Nanobody variants against a Pseudomonas DUF3717 protein

A glycine in a helix leaves a low spot among bulky phenylalanine, leucine and histidine side chains. It marks the site on our target, a DUF3717 domain-containing protein from Pseudomonas.

Target sequence: MTATVTVSIISRADLQDALVRCCDQHPASGNGHCLHPDAALMADLFGLMLHFRKDSTATADINPAIIAAFERWNKAE

Starting nanobody: QLQLVESGGGLVQAGGSMRLSCAASRNIALYQMGWHRQAPGKQRELVAKIVAGIPFYADSVKGRFTISRDNTKNTVYLQMNSLKVEDTAVYYCAAHHIITGEDYWGQGTQVTVSS

Every structure and binding effect here is computed, not measured. Numbering runs sequentially along each chain, without an antibody scheme. Mutations are always in the binder, and each variant is made from and compared with the template, the best design so far.

Problem. In CDR3, Ile99 rests against the target's Leu19. Should Ile99Phe be considered a gain-of-binding variant?

Solution. No, it is predicted to lose binding, and no reliable complex emerges. An aromatic ring may be too bulky here. The starting design remains the template.

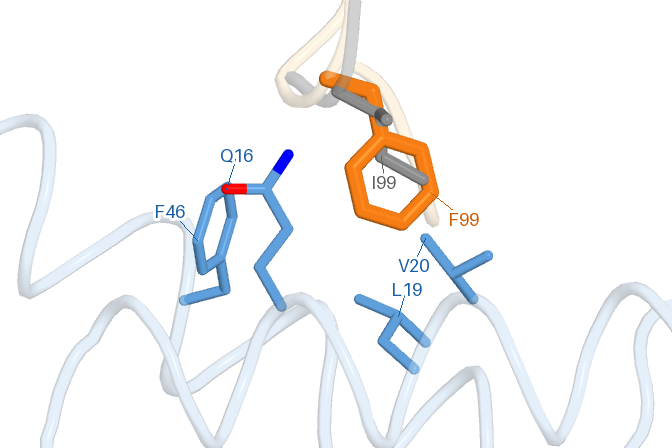
Ile99Phe, with the old side chain gray, the new one orange, and target Gln16, Leu19, Val20 and Phe46 blue. Throughout, dashed lines are the polar contacts of just the one model drawn; a bond that most other predictions lack is treated as absent in the text.

Problem. Lys49 in CDR2 lies against the target's His51 and hydrogen-bonds to it. Does Lys49Asn improve binding, or is it a liability?

Solution. It's a predicted liability, leaving the binder's placement uncertain. Asparagine can form hydrogen bonds but is probably too short to make this one.

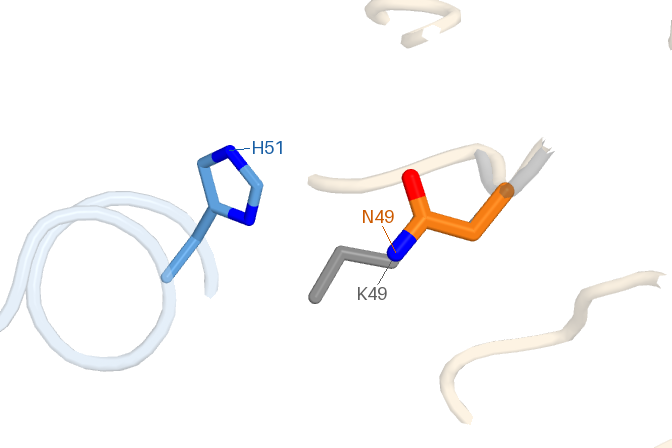
Lys49Asn laid onto the template's pose, beside target His51.

Problem. In CDR2, Ile54 touches the target's Leu48, while Phe56 covers its Leu48, His51 and Phe52. Is binding lost with Ile54Met+Phe56Tyr?

Solution. Yes, predicted binding declines, with no trustworthy pose. Methionine's flexibility or tyrosine's hydroxyl could disturb this largely nonpolar patch, but we cannot separate the two.

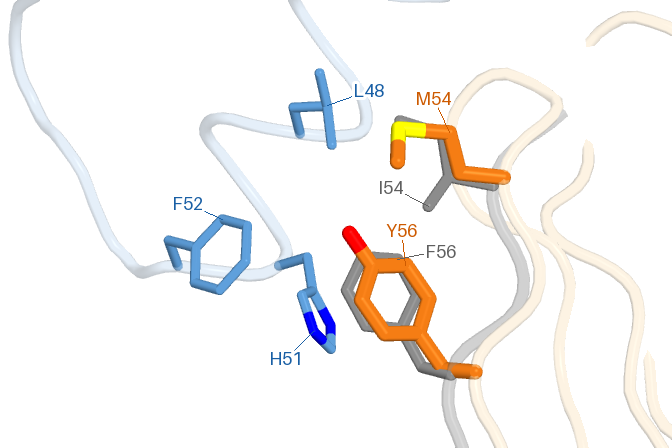
Ile54Met+Phe56Tyr with target Leu48, His51 and Phe52.

Problem. Val51 in CDR2 sits over the target's Gly47, Leu48 and His51, sharing the last two with binder Phe56. Hypothetically, would Val51Ile+Phe56Tyr make binding worse or better?

Solution. Worse, by prediction, and the contacts are unresolved. Tyrosine appears in both failed pairs, which makes it a suspect, though isoleucine's extra carbon could also crowd the helix.

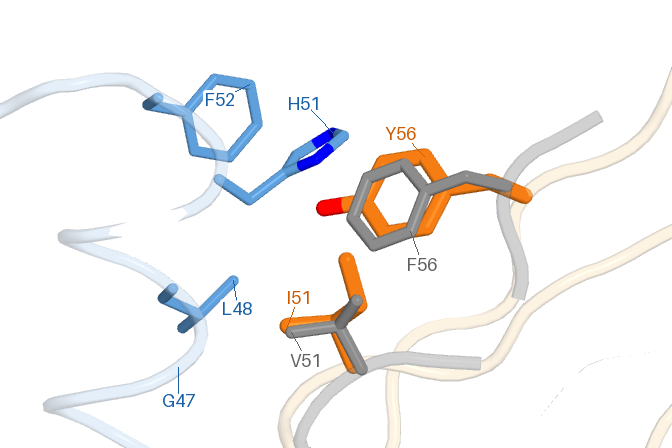
Val51Ile+Phe56Tyr with target Gly47, Leu48, His51 and Phe52.

Problem. Take Phe56 alone, its ring against the target's Leu48, His51 and Phe52. Should Phe56Glu count as a gain-of-binding variant?

Solution. No, it loses modelled binding and finds no convincing position. Burying a carboxylate against leucine and phenylalanine is likely costly.

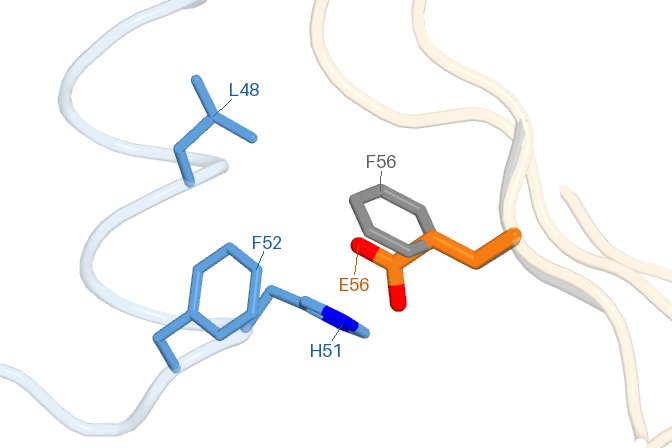
Phe56Glu overlaid on the template's pose, with target Leu48, His51 and Phe52.

Problem. Leu30 in CDR1 meets Leu35 in a target loop. Does Leu30Arg improve binding, or is it a liability?

Solution. It's computed to be a liability, with no dependable structure. A charged group presumably makes a poor substitute in a leucine-to-leucine contact.

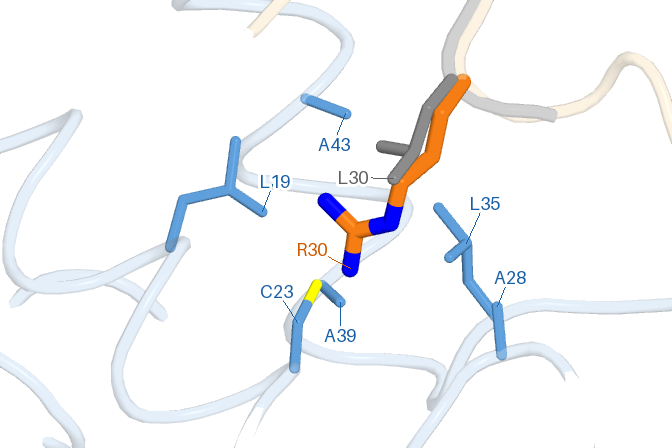
Leu30Arg on the template's pose, with target residues including Leu19, Cys23 and Leu35.

Problem. Return to Lys49, which both touches and hydrogen-bonds to the target's His51. Is binding lost with Lys49Ile?

Solution. Yes, binding is expected to decline, and the pose is doubtful. Isoleucine offers hydrocarbon but no side-chain donor, suggesting that nonpolar contact alone is insufficient.

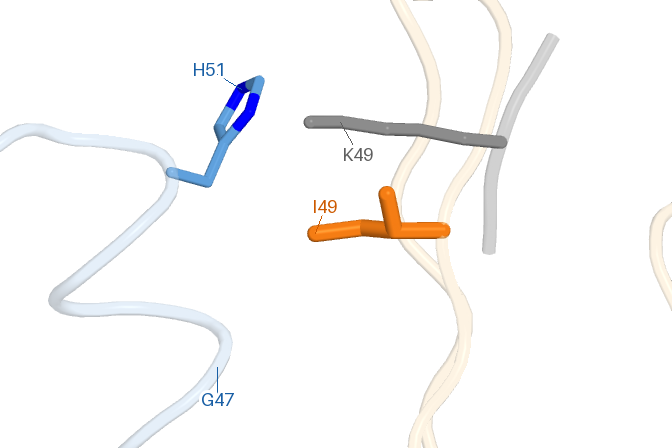
Lys49Ile with target Gly47 and His51.

Problem. Phe56 presents a flat face to the target's Leu48, His51 and Phe52. Would Phe56Met make this binder worse or better?

Solution. Worse, in the prediction, with no settled arrangement. Methionine is also hydrophobic, so the ring's shape and rigidity probably matter.

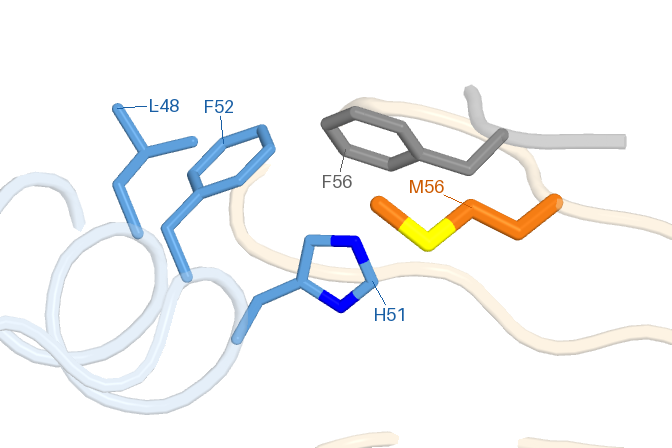
Phe56Met with target Leu48, His51 and Phe52.

Problem. Val51 lies against the target helix at Gly47, Leu48 and His51. Should Val51Phe be considered a gain of binding?

Solution. No, a loss is predicted, and the new contacts cannot be trusted. The low spot at target Gly47 plausibly accommodates valine but not a whole ring.

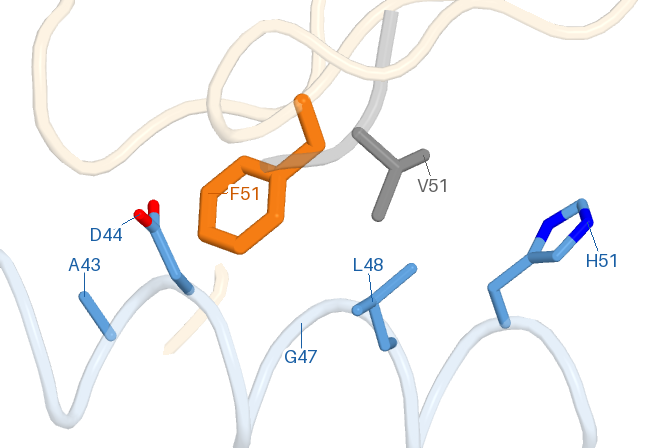
Val51Phe on the template's pose, with target residues including Gly47, Leu48 and His51.

Problem. Gln32 in CDR1 hydrogen-bonds to the backbone of the target's Gly47. Is Gln32Arg an improvement or a liability?

Solution. A liability, as modelled, without a clear binding mode. Arginine may be too long, or too costly to strip of water, so near the helix.

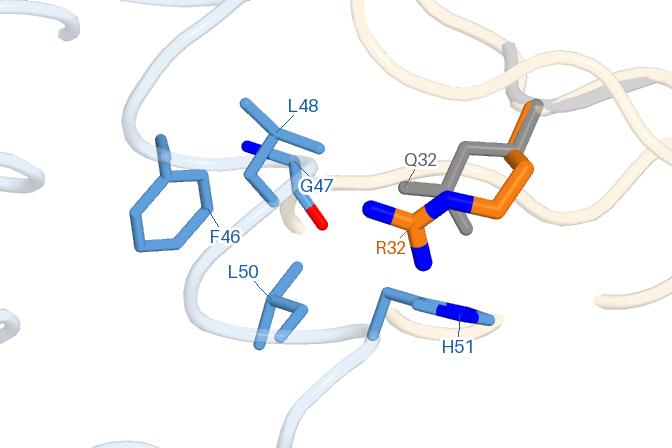
Gln32Arg on the template's pose, with target residues including Phe46, Gly47 and Leu50.

Problem. Consider again Lys49 and its hydrogen bond to the target's His51. Is binding lost with Lys49Gln?

Solution. Yes, computed binding declines, and placement is again unreliable. With asparagine, isoleucine and glutamine all falling short, lysine's reach, its charge or both seem important.

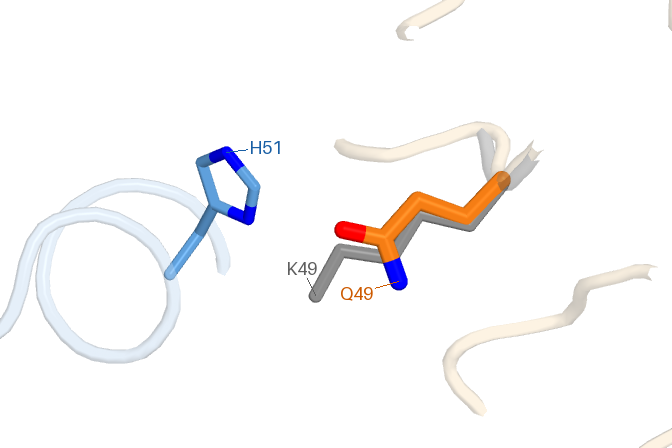
Lys49Gln overlaid on the template's pose, beside target His51.

Problem. Leu30 touches the target's Leu35, and Ile98 in CDR3 contacts its Ala43, Phe46 and Leu50. Hypothetically, would Leu30Ile+Ile98Arg bind worse or better?

Solution. Worse is the prediction, with no credible complex to inspect. A charge on that nonpolar surface is a likely cause, but altered branching at binder position 30 may contribute.

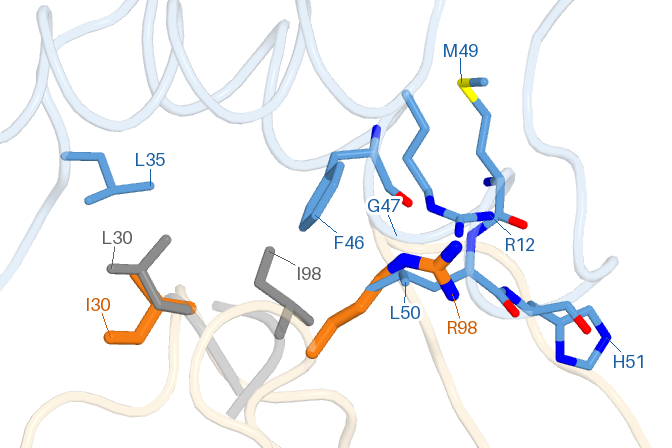
Leu30Ile+Ile98Arg on the template's pose, with target residues including Leu35, Phe46 and Leu50.

Problem. Ala52 in CDR2 sits against the target's Asp44 and Leu48. Should Ala52Gly be considered a gain-of-binding variant?

Solution. Yes, the predicted gain is large, and this becomes the template. Glycine only grazes those two residues, while binder Ala29 gains contact with target Ala40. Removing the methyl may relieve crowding or free the loop's backbone, letting the whole binder seat better.

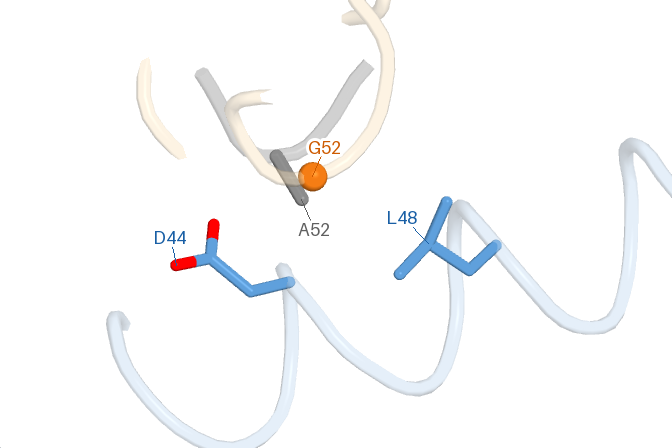
Ala52Gly with target Asp44 and Leu48.

Problem. In this template, Ile99 touches the target's Leu19 and Val20. Does Ile99Leu improve binding, or is it a liability?

Solution. It improves predicted binding and is carried forward. Leucine keeps both contacts and reaches target Phe46. Moving the branch outward seems to improve the fit without the bulk of phenylalanine.

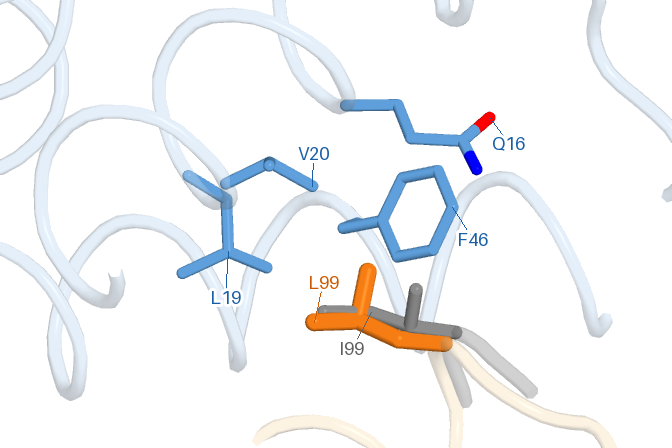
Ile99Leu with target Gln16, Leu19, Val20 and Phe46.

Problem. Gly53 in CDR2 only brushes the target's Asp44. Is binding lost with Gly53Ser?

Solution. Yes, modelled binding falls sharply, so glycine stays. Serine makes equally little contact with Asp44, and binder Val51 loses touch with target His51. The local contacts don't explain so large a drop; perhaps the turn needs backbone angles that favor glycine.

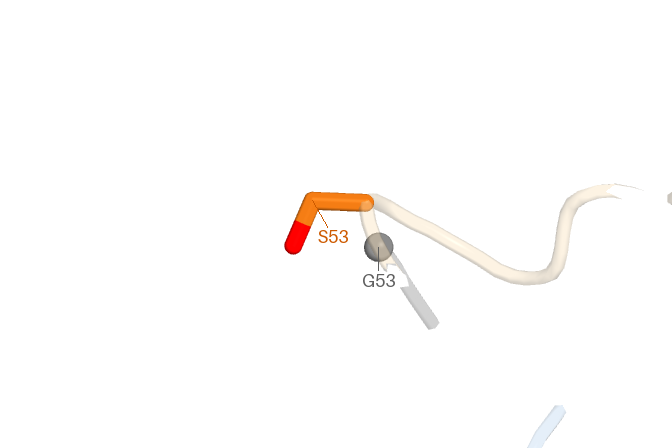
Gly53Ser, with no target residue near enough to draw.

Problem. Gly52 makes only glancing contact with the target's Asp44 and Leu48. Would Gly52Ser make binding worse or better?

Solution. Worse, as computed, and the template stands. Serine contacts both residues and hydrogen-bonds to the Asp44 backbone, yet binder Val51 comes away from target Gly47. Like alanine, it may obtain local contact at the expense of the wider fit.

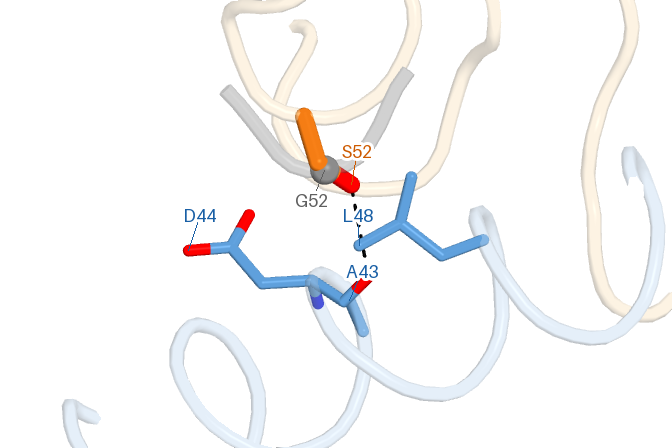
Gly52Ser with target Ala43, Asp44 and Leu48.

Problem. Gln32 hydrogen-bonds to the target's Gly47 backbone, and Ile98 now rests on its Ala43 and Phe46. Should Gln32Ile+Ile98Leu count as a gain-of-binding variant?

Solution. Yes, it gains predicted binding and becomes the template. Ile32 has no consistent target contact, while Leu98 keeps both partners and adds Gly47. Binder Leu99 loses target Phe46. Leu98 may fit the helix better, or removing a partly buried amide may help; neither mutation can take the credit alone.

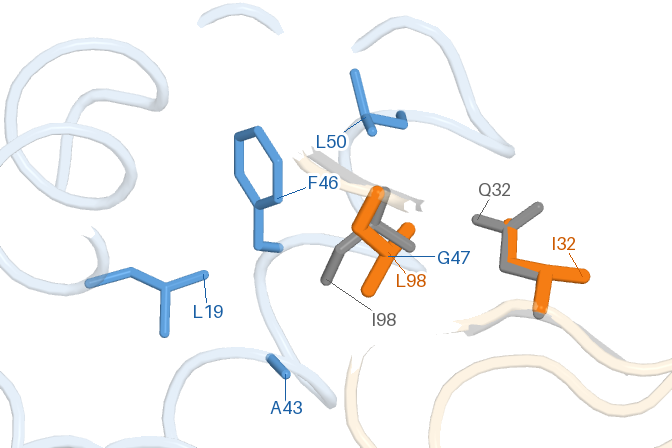
Gln32Ile+Ile98Leu with target Leu19, Ala43, Phe46, Gly47 and Leu50.

Problem. Asn27 in CDR1 lies against the target's His33 and hydrogen-bonds to its backbone, with a further main-chain bond to target Gly32. Phe56 touches target His51 and Phe52. Does Asn27Asp+Phe56Arg improve binding, or is it a liability?

Solution. It's a severe predicted liability, with no reliable pose, and is not kept. Aspartate lacks asparagine's side-chain donor, and arginine replaces a ring with a charge. Either or both could be responsible.

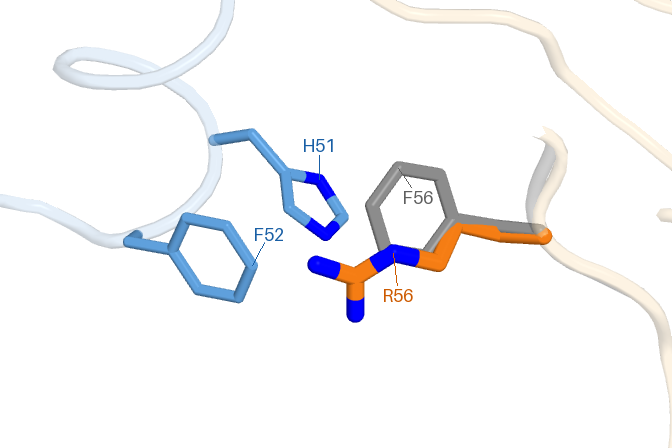
Phe56Arg on the template's pose, with target His51 and Phe52.

The best design of the series carries Gln32Ile+Ala52Gly+Ile98Leu+Ile99Leu. It is predicted to bind far better than the start, through a confidently modelled interface.

Final sequence: QLQLVESGGGLVQAGGSMRLSCAASRNIALYIMGWHRQAPGKQRELVAKIVGGIPFYADSVKGRFTISRDNTKNTVYLQMNSLKVEDTAVYYCAAHHLLTGEDYWGQGTQVTVSS

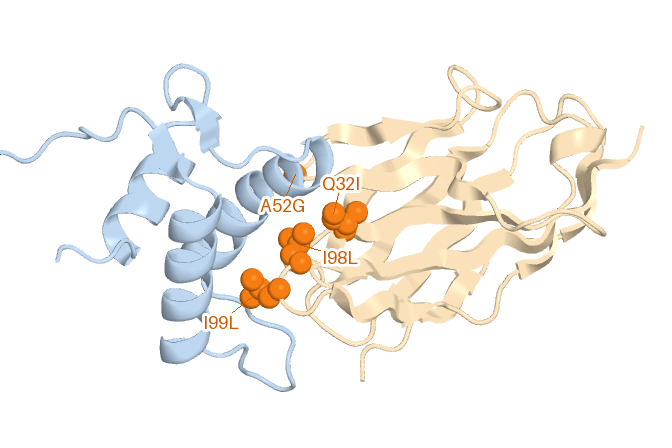
The final complex, with the target pale blue, the binder pale orange and side chains that differ from the start as orange spheres.

What, then, does this target want? The predictions favor medium-sized aliphatic side chains on its nonpolar surface: binder Leu98 over target Ala43, Phe46 and Gly47, binder Leu99 on target Leu19 and Val20, binder Leu30 among target Leu19, Cys23 and Leu35, and binder Val51 and Ile54 around target Leu48. At target His51 they favor a hydrogen bond from binder Lys49 and the plain ring of binder Phe56, which also meets target Phe52.

Polar contacts complete the modelled interface. Binder Asn27 and framework Asn74 hydrogen-bond to target His33, and framework Arg69 forms a salt bridge with target Asp44, though no variant tests these individually.

Finally, the predictions favor glycine at binder positions 52 and 53. They argue against rings at 51 and 99, against charges on the nonpolar patches, and against adding a hydrogen bond where it disturbs the neighboring fit.